# Tuning a nanobody's interface with a YqcC family protein

The target is a YqcC family protein from Paraglaciecola.

Target sequence: MPRSYSEVEIQLEKLTENLQNTGLWSDKQPSQEAMASVVPFAVDTMPLENWLQFIFIPNMRELIKNKLPLPSKLKILPIAELSFVHVANKQFLLTNIRNIDELFDGELDE

Starting nanobody, numbered sequentially rather than by an antibody scheme: QVQLQESGGGLVQPGGSLRLSCAASGTSLEFSVMGWYRQAPGKERELVASINGDGGTGYAESVEGRFTISRDNVKNTLYLQMNSLKPEDTAMYYCRDIFTNSWGQGTQVTVSS

Co-folded model of the target and the binder:
């Protein structure tokens, strides 16, 4: 099981930078109602970049800080490719998201 | 729609045991990080235990060795086995799907003589 907390933290730092560099990082948190979405990736209440910034990154950091188990599978890249189709300079962001998904890929030697 | 429903709370004497259940619908536990949280009167909600899709677990120091989190993927149900209960374990217990930020309604656990 090669995923470590430090590897994940490095990718979360890169994700923050890439969201900033693409202009997707927001100064305003979504409403409490939007944050309470029960739909995967909160697609019913917020764009994917808000889910990444306000739900995914903070929750992953909470798990790391408390030495809690990380997710066993994660598939953000497919929805990111769809959500960011019109984003300029998206290649570093999409590569970063692919690397994050691969940290949680359960397949060995692939 | 993710829906979480806790059960199994109640009144027990110190040293007793309870098993909490959290039935989940609208999501698959094997792809989520699930947690049990508790909130005692006048206190903030605190994480008690968590489990990921591969069965990796984590516990708050105050409950480690006494509580065991587990899940049944066929029943899509999360469990918390609570042994050697103490009065300070008295709280409302909630299950949570961390990434959808979904919470159950809570089940009361009271440890009193």
């Amino acid at each position: 099981m090669p995923r470590s907390y430090s590897e994940v933290e490095i990718q979360l730092e890169k994700l923050t930078e890439n969201l900033q560099n693409t202009g997707l990082w927001s100064d305003k948190q979504p409403s409490q109602e939007a944050m309470a979405s029960v739909v995967p990736f909160a697609v019913d209440t917020m764009p994917l970049e808000n889910w990444l910034q306000f739900i995914f990154i903070p929750n992953m950091r909470e798990l790391i800080k408390n030495k809690l188990p990380l997710p066993s599978k994660l598939k953000i890249l497919p929805i990111a490719e769809l959500s960011f189709v019109h984003v300029a300079n998206k290649q570093f962001l999409l590569t970063n998201i692919r690397n994050i998904d691969e940290l949680f890929d359960g397949e060995l030697d692939e | 729609q993710v829906q979480l429903q806790e059960s199994g709370g109640g009144l027990v004497q110190p040293g007793g045991s309870l098993r909490l259940s959290c039935a989940a619908s609208g999501t698959s536990l094997e792809f989520s990080v699930m947690g049990w949280y508790r909130q005692a009167p006048g206190k903030e909600r605190e994480l008690v235990a968590s489990i990921n899709g591969d069965g990796g677990t984590g516990y708050a120091e105050s409950v480690e060795g006494r509580f065991t989190i587990s899940r049944d993927n066929v029943k899509n149900t999360l469990y918390l086995q609570m042994n050697s209960l103490k009065p300070e374990d008295t709280a409302m217990y909630y299950c949570r799907d961390i990434f959808t930020n979904s919470w159950g309604q809570g089940t009361q656990v009271t440890v009193s003589s």

Every structure and binding outcome here comes from computation, and nothing has been measured.

## The binder's CDR loops

Step 1 makes G53V in the binder's CDR2 and F99Y in its CDR3. The starting design cannot be placed reliably on the target, so neither old residue has known contacts. The predicted change in binding is a decrease, and the start remains the running best. The variant has no dependable pose either, so there is no telling whether the branched valine or the added hydroxyl is responsible.

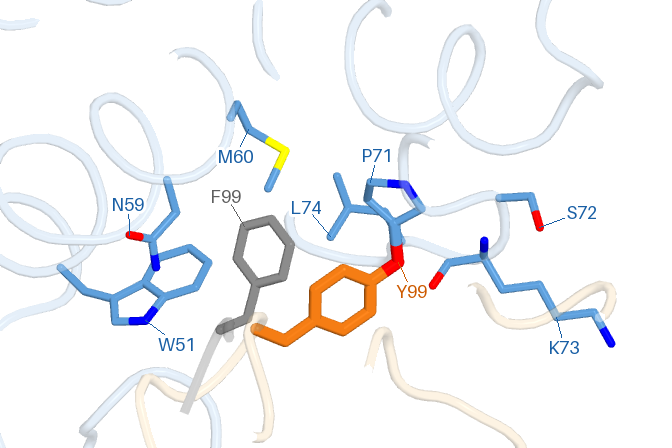
Binder substitution F99Y near target W51, N59, P71 and L74, with the old side chain gray, the new one orange and target residues blue. Throughout, dashed lines are the polar contacts of just the one model drawn; a bond that most other predictions lack is treated as absent in the text.

Step 2 pairs G53I with D54N, adding bulk and removing a negative charge at CDR2 positions with no assigned partners. Binding is predicted to weaken relative to the running best. The placement stays uncertain, and no contacts explain the loss.

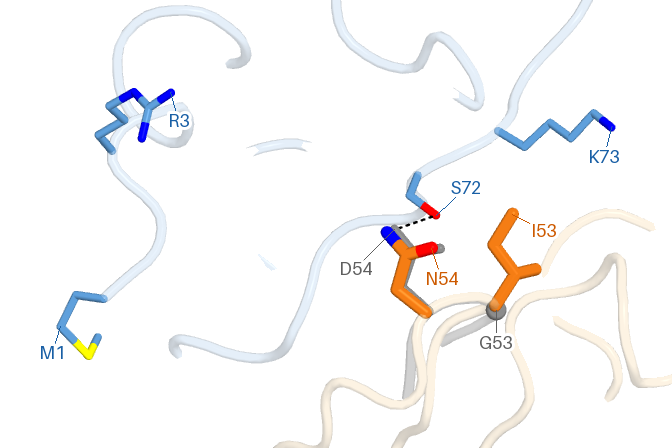
G53I and D54N with target M1, R3, S72 and K73.

Step 3 shortens a CDR1 acid with E30D and stiffens CDR2 with G56P, again with no known contacts to start from. The binder carrying both is expected to roughly match the running best. It still finds no clear pose, and neither substitution is kept.

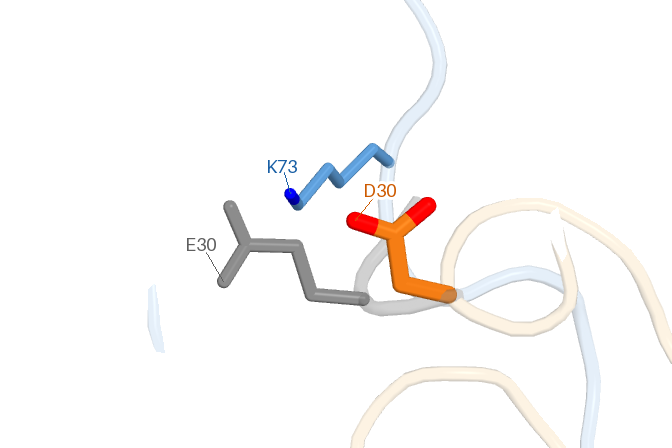
E30D beside target K73.

Step 4 combines V33L, a longer hydrophobic side chain in CDR1, with D54T, a neutral replacement for the CDR2 acid. With these substitutions, computed affinity falls. The complex remains unresolved, so neither can be singled out.

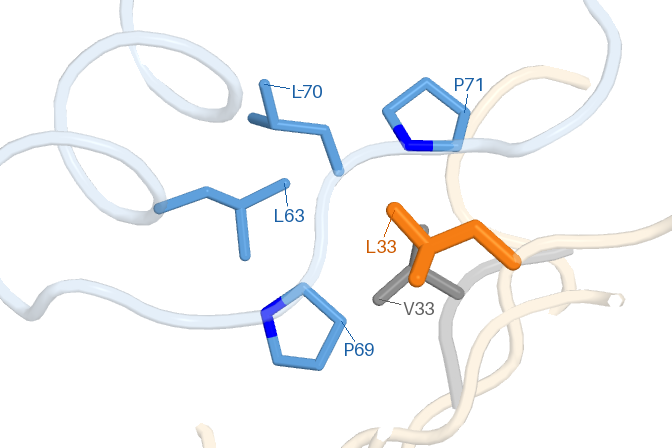
V33L with target L63, P69, L70 and P71.

Step 5 changes CDR3 through R96I and N101G, removing a positive charge and an amide whose partners are unknown. The modelled effect on binding is a decrease. Lost polar interactions or a floppier loop could contribute, but there is no trustworthy pose to check against.

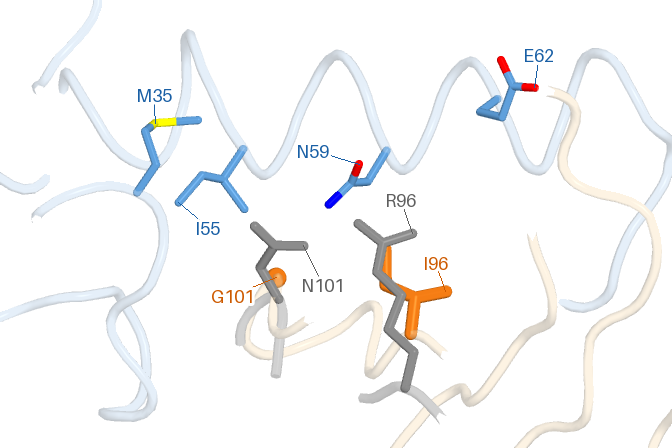
R96I and N101G with target M35, I55, N59 and E62.

Step 6 makes a CDR1 position polar with V33N and a CDR3 position aromatic with I98F. The prediction is that binding is about unchanged relative to the running best. Neither design settles on the target, and the substitutions could be neutral or could cancel. The starting sequence stays.

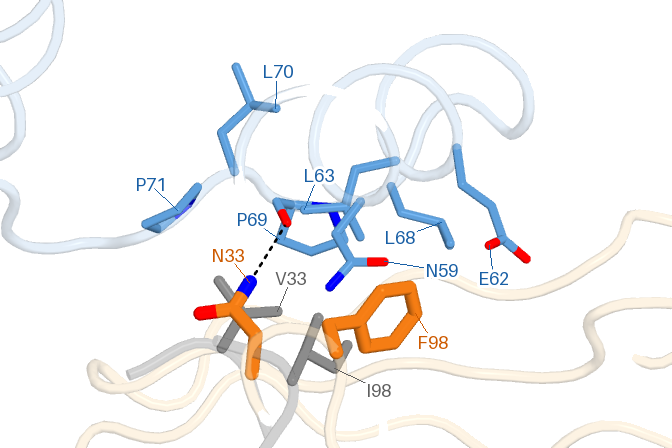
V33N and I98F with target N59, E62, L63, L68 and P71.

Step 7 swaps a CDR1 ring for a flexible chain with F31M and constrains CDR2 with G53P. This binder is predicted to underperform the running best. With no credible placement before or after, the cause stays open.

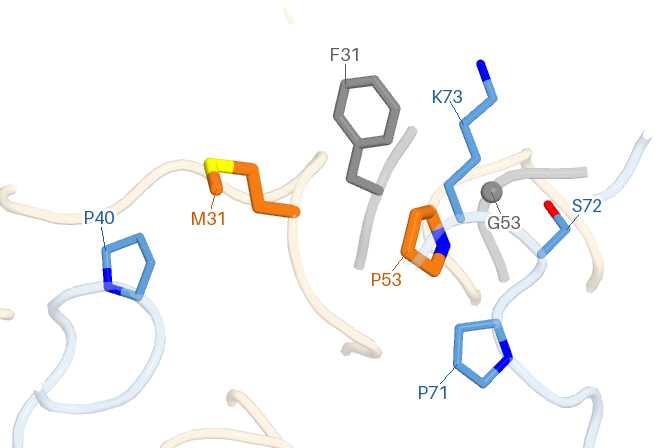
F31M and G53P with target P40, P71, S72 and K73.

Step 8 replaces two small polar CDR3 residues, neither with an established contact, through T100I and N101Y. Predicted affinity rises, and this becomes the running best.

There is now a pose to interpret. Binder I100 rests against target V38, while binder Y101 lies against target M35, I55 and N59 and hydrogen bonds to N59. The likely explanation is that larger side chains cover a mostly hydrophobic patch, with tyrosine also offering a polar group. The substitutions arrive together, so the credit belongs to the pair.

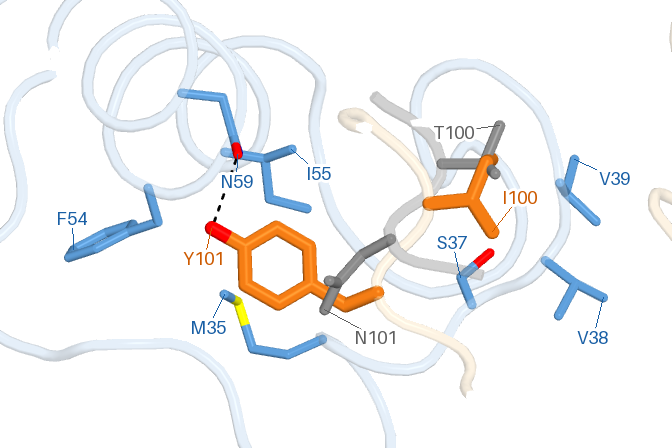
T100I and N101Y with target M35, V38, I55 and N59.

## CDR1 and position 98 of CDR3

Step 9 makes E30R and I98F. In the running best, binder E30 just grazes target S72, and binder I98 sits against target L63. The predicted change in binding is a large decrease, and both are dropped. The defined pose disappears, and this step alone cannot say whether the charge reversal, the larger ring or their combination is responsible.

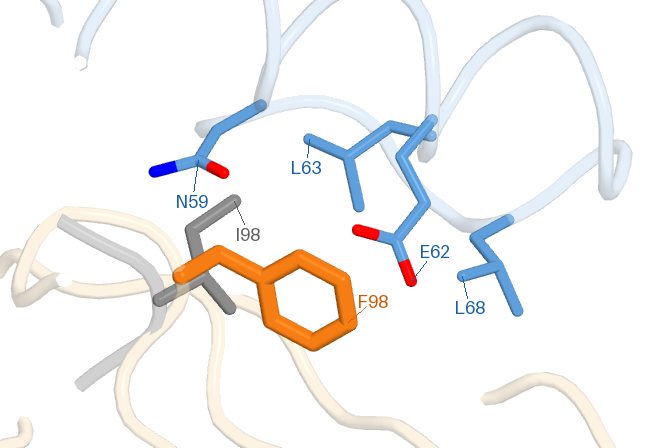
I98F with target N59, E62, L63 and L68.

Step 10 tries L29M alone, at a CDR1 position with no lasting contact with the target. Modelled binding is essentially unchanged relative to the running best, so the substitution is not kept. Methionine finds no consistent partner either, which fits a conservative swap outside the interface.

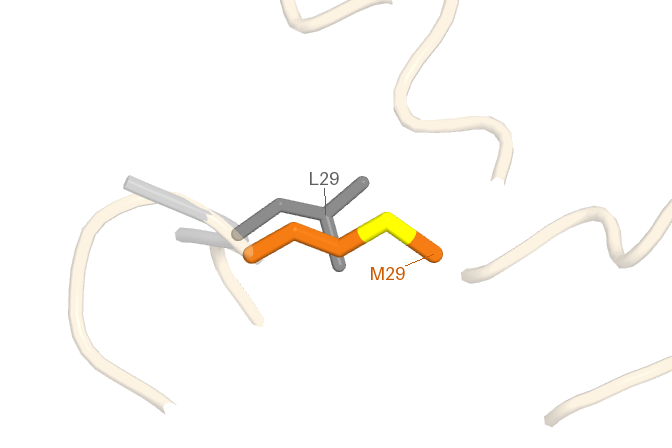
L29M, with no target residue close enough to be drawn.

Step 11 makes I98F by itself, replacing the isoleucine that leans on target L63. The binder carrying it is predicted to outperform the running best and takes its place.

Binder F98 reaches target E62, L63 and L68, and its backbone hydrogen bonds to target N59. The ring probably covers this part of the surface more fully than isoleucine does. Elsewhere, binder Q3 meets target V38, binder V33 meets target L63, and binder Y37 hydrogen bonds to target E62. In exchange, the binder gives up V2's backbone hydrogen bond with target V38, D54's salt bridge with target R3 and F99's packing against target N59. The result also points to E30R as the trouble in step 9, at least alongside F98.

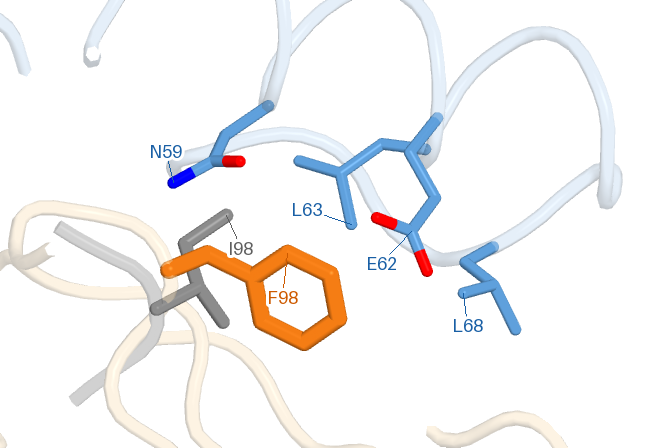
I98F beside target N59, E62, L63 and L68.

## CDR2 and the target loop from L68 to S72

Step 12 combines L29M with S50I. Binder L29 has no regular partner, and S50 in CDR2 only brushes target L68 and P69. With this pair, expected affinity rises, and both substitutions join the running best.

Binder I50 now packs against target L68 and P69, while M29 still makes no stable contact. Since L29M was neutral in step 10, S50I is the likelier source of the gain: a branched hydrocarbon suits a leucine and proline surface better than a small hydroxyl does. The gain comes even though target E62 loses its hydrogen bond from binder Y37 and its packing with binder F98.

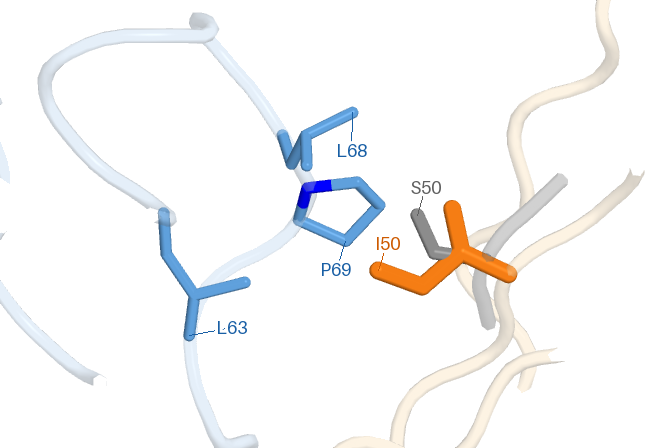
S50I with target L63, L68 and P69.

Step 13 makes D54W, where the binder's aspartate lies against target S72. The computed effect on binding is a large decrease, so D54 stays. The variant can no longer be placed with confidence. Tryptophan may be too bulky here, or the acid itself may matter. The latter would fit the losses with D54N and D54T, although both came with other substitutions.

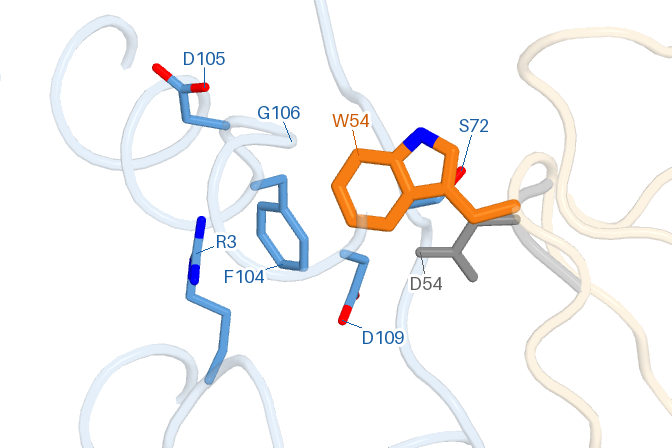
D54W with target R3, S72, F104, D105 and D109.

## The central helix and the loops on either side

Step 14 makes T27S and F98R. Binder T27 has only a glancing contact with target P40. Binder F98 rests on N59 and L63 of the target's helix, with a backbone hydrogen bond to N59. Binding is predicted to be much weaker than that of the running best, and the pair is discarded.

Binder S27 has no persistent contact. R98 looks well connected, packing against target N59, E62 and L63, hydrogen bonding to N59 and forming a salt bridge with E62. However, the pose shifts. Binder V33 leaves target L63 and L70, and binder R96 loses its hydrogen bond to N59. New contacts from binder Q1 and V2 to target V38, and from binder D54 to target R3, apparently do not compensate. A salt bridge may be a poor trade for disturbed hydrophobic packing, though a contribution from T27S cannot be excluded.

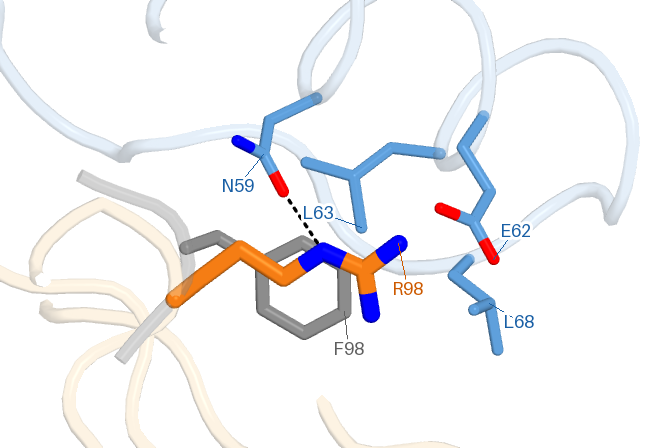
F98R with target N59, E62, L63 and L68.

Step 15 pairs E30R with the reversion I50S. Binder E30 skims target S72, and binder I50 covers target L68 and P69. This binder is expected to underperform the running best, which is retained.

R30 still only skims S72, and S50 hardly reaches L68 and P69. Binder Y37 and F98 recover their contacts with target E62, but binder F99 loses target W51 and F56. Reduced hydrophobic packing is a plausible cause, and an arginine close to target K73 could add repulsion. Curiously, this variant keeps a pose while differing from that of step 9 only by L29M, which the contacts do not explain.

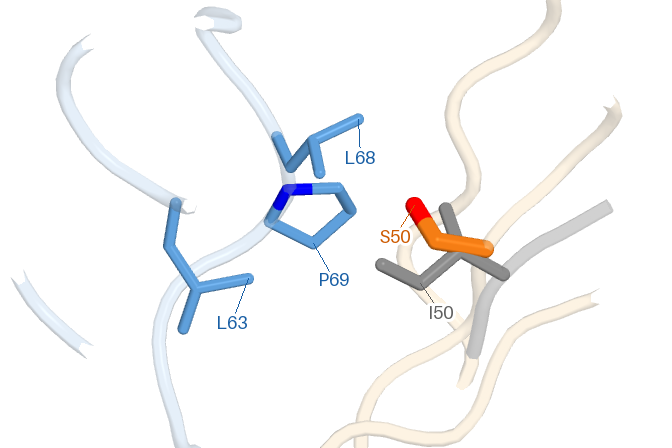
I50S with target L63, L68 and P69.

Step 16 adds a methyl group at each of two sites, with G53A and S102T. The backbone of binder G53 hydrogen bonds to target S72, and binder S102 lightly touches target M35 and A36. The predicted change in binding is a large decrease, and neither is carried forward.

A53 loses the hydrogen bond and scarcely meets S72, which now bonds to the backbone of binder D54. T102 packs against target A36. Glycine may allow a backbone shape or close approach that other residues cannot, consistent with the losses when valine, isoleucine or proline took its place. None of those substitutions was tested alone, so this remains an inference.

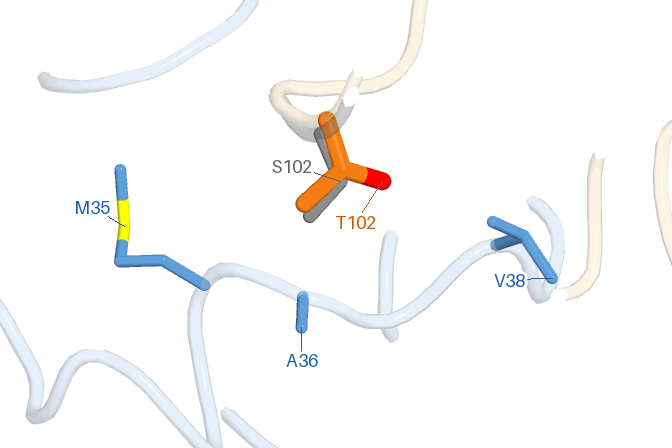
S102T with target M35, A36 and V38.

Step 17 makes I100G. The binder's isoleucine packs against target V38, and its backbone hydrogen bonds to target N59. With the side chain removed, modelled affinity falls sharply, so I100 stays.

G100 makes only faint contact with target S37 and V38, and the hydrogen bond is gone. Binder F99 gains target M60 but loses L74, and binder V33 loses target L70. Isoleucine probably both covers V38 and steadies the CDR3 backbone, which would explain why its removal reaches other contacts.

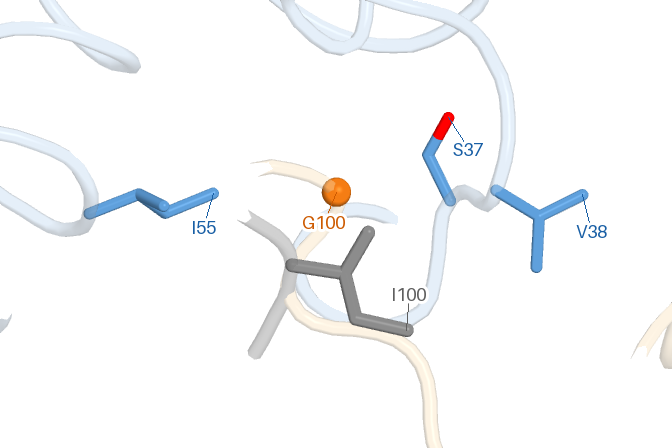
I100G with target S37, V38 and I55.

## The whole interface

The best design overall comes from step 12 and carries L29M, S50I, I98F, T100I and N101Y. It is predicted to bind far better than the start, with a confidently modelled interface.

Final sequence: QVQLQESGGGLVQPGGSLRLSCAASGTSMEFSVMGWYRQAPGKERELVAIINGDGGTGYAESVEGRFTISRDNVKNTLYLQMNSLKPEDTAMYYCRDFFIYSWGQGTQVTVSS

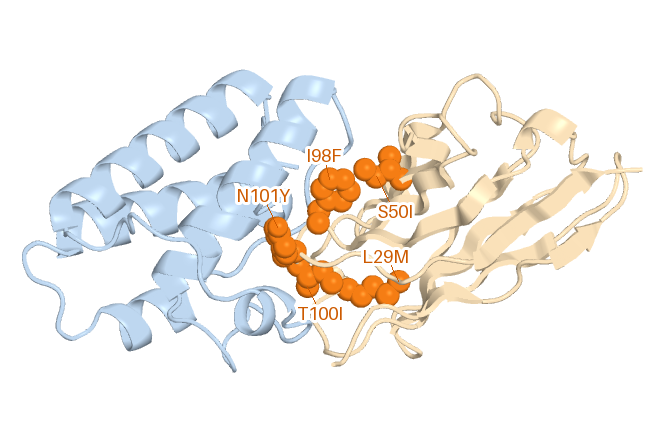
The final complex, with the target pale blue, the binder pale orange and side chains that differ from the start as orange spheres.

The predictions favor a CDR3 with large hydrophobic and aromatic side chains at positions 98 to 101. Binder F98 lies on target N59 and L63, F99 on target W51, F56, P71 and L74, I100 on target V38, and Y101 on target M35 and I55. Single substitutions give the clearest support for the ring at 98 and for isoleucine over glycine at 100. Polar contacts accompany this packing: the CDR3 backbone hydrogen bonds to target W51 and N59, and binder R96 engages target N59 and E62.

Along the target's L68 to K73 loop, the favored design has aliphatic side chains at binder V33, L47 and I50, with binder F31 against target K73. It keeps the small CDR2 residues N52, G53 and D54, with N52 bonding to the backbone of target L70 and the other two meeting target S72. Binder position 29 accepts leucine or methionine.

The predictions argue against tryptophan at binder position 54 and glycine at 100. With less certainty, because these came in pairs, they also argue against replacing G53 or putting arginine at 30 or 98.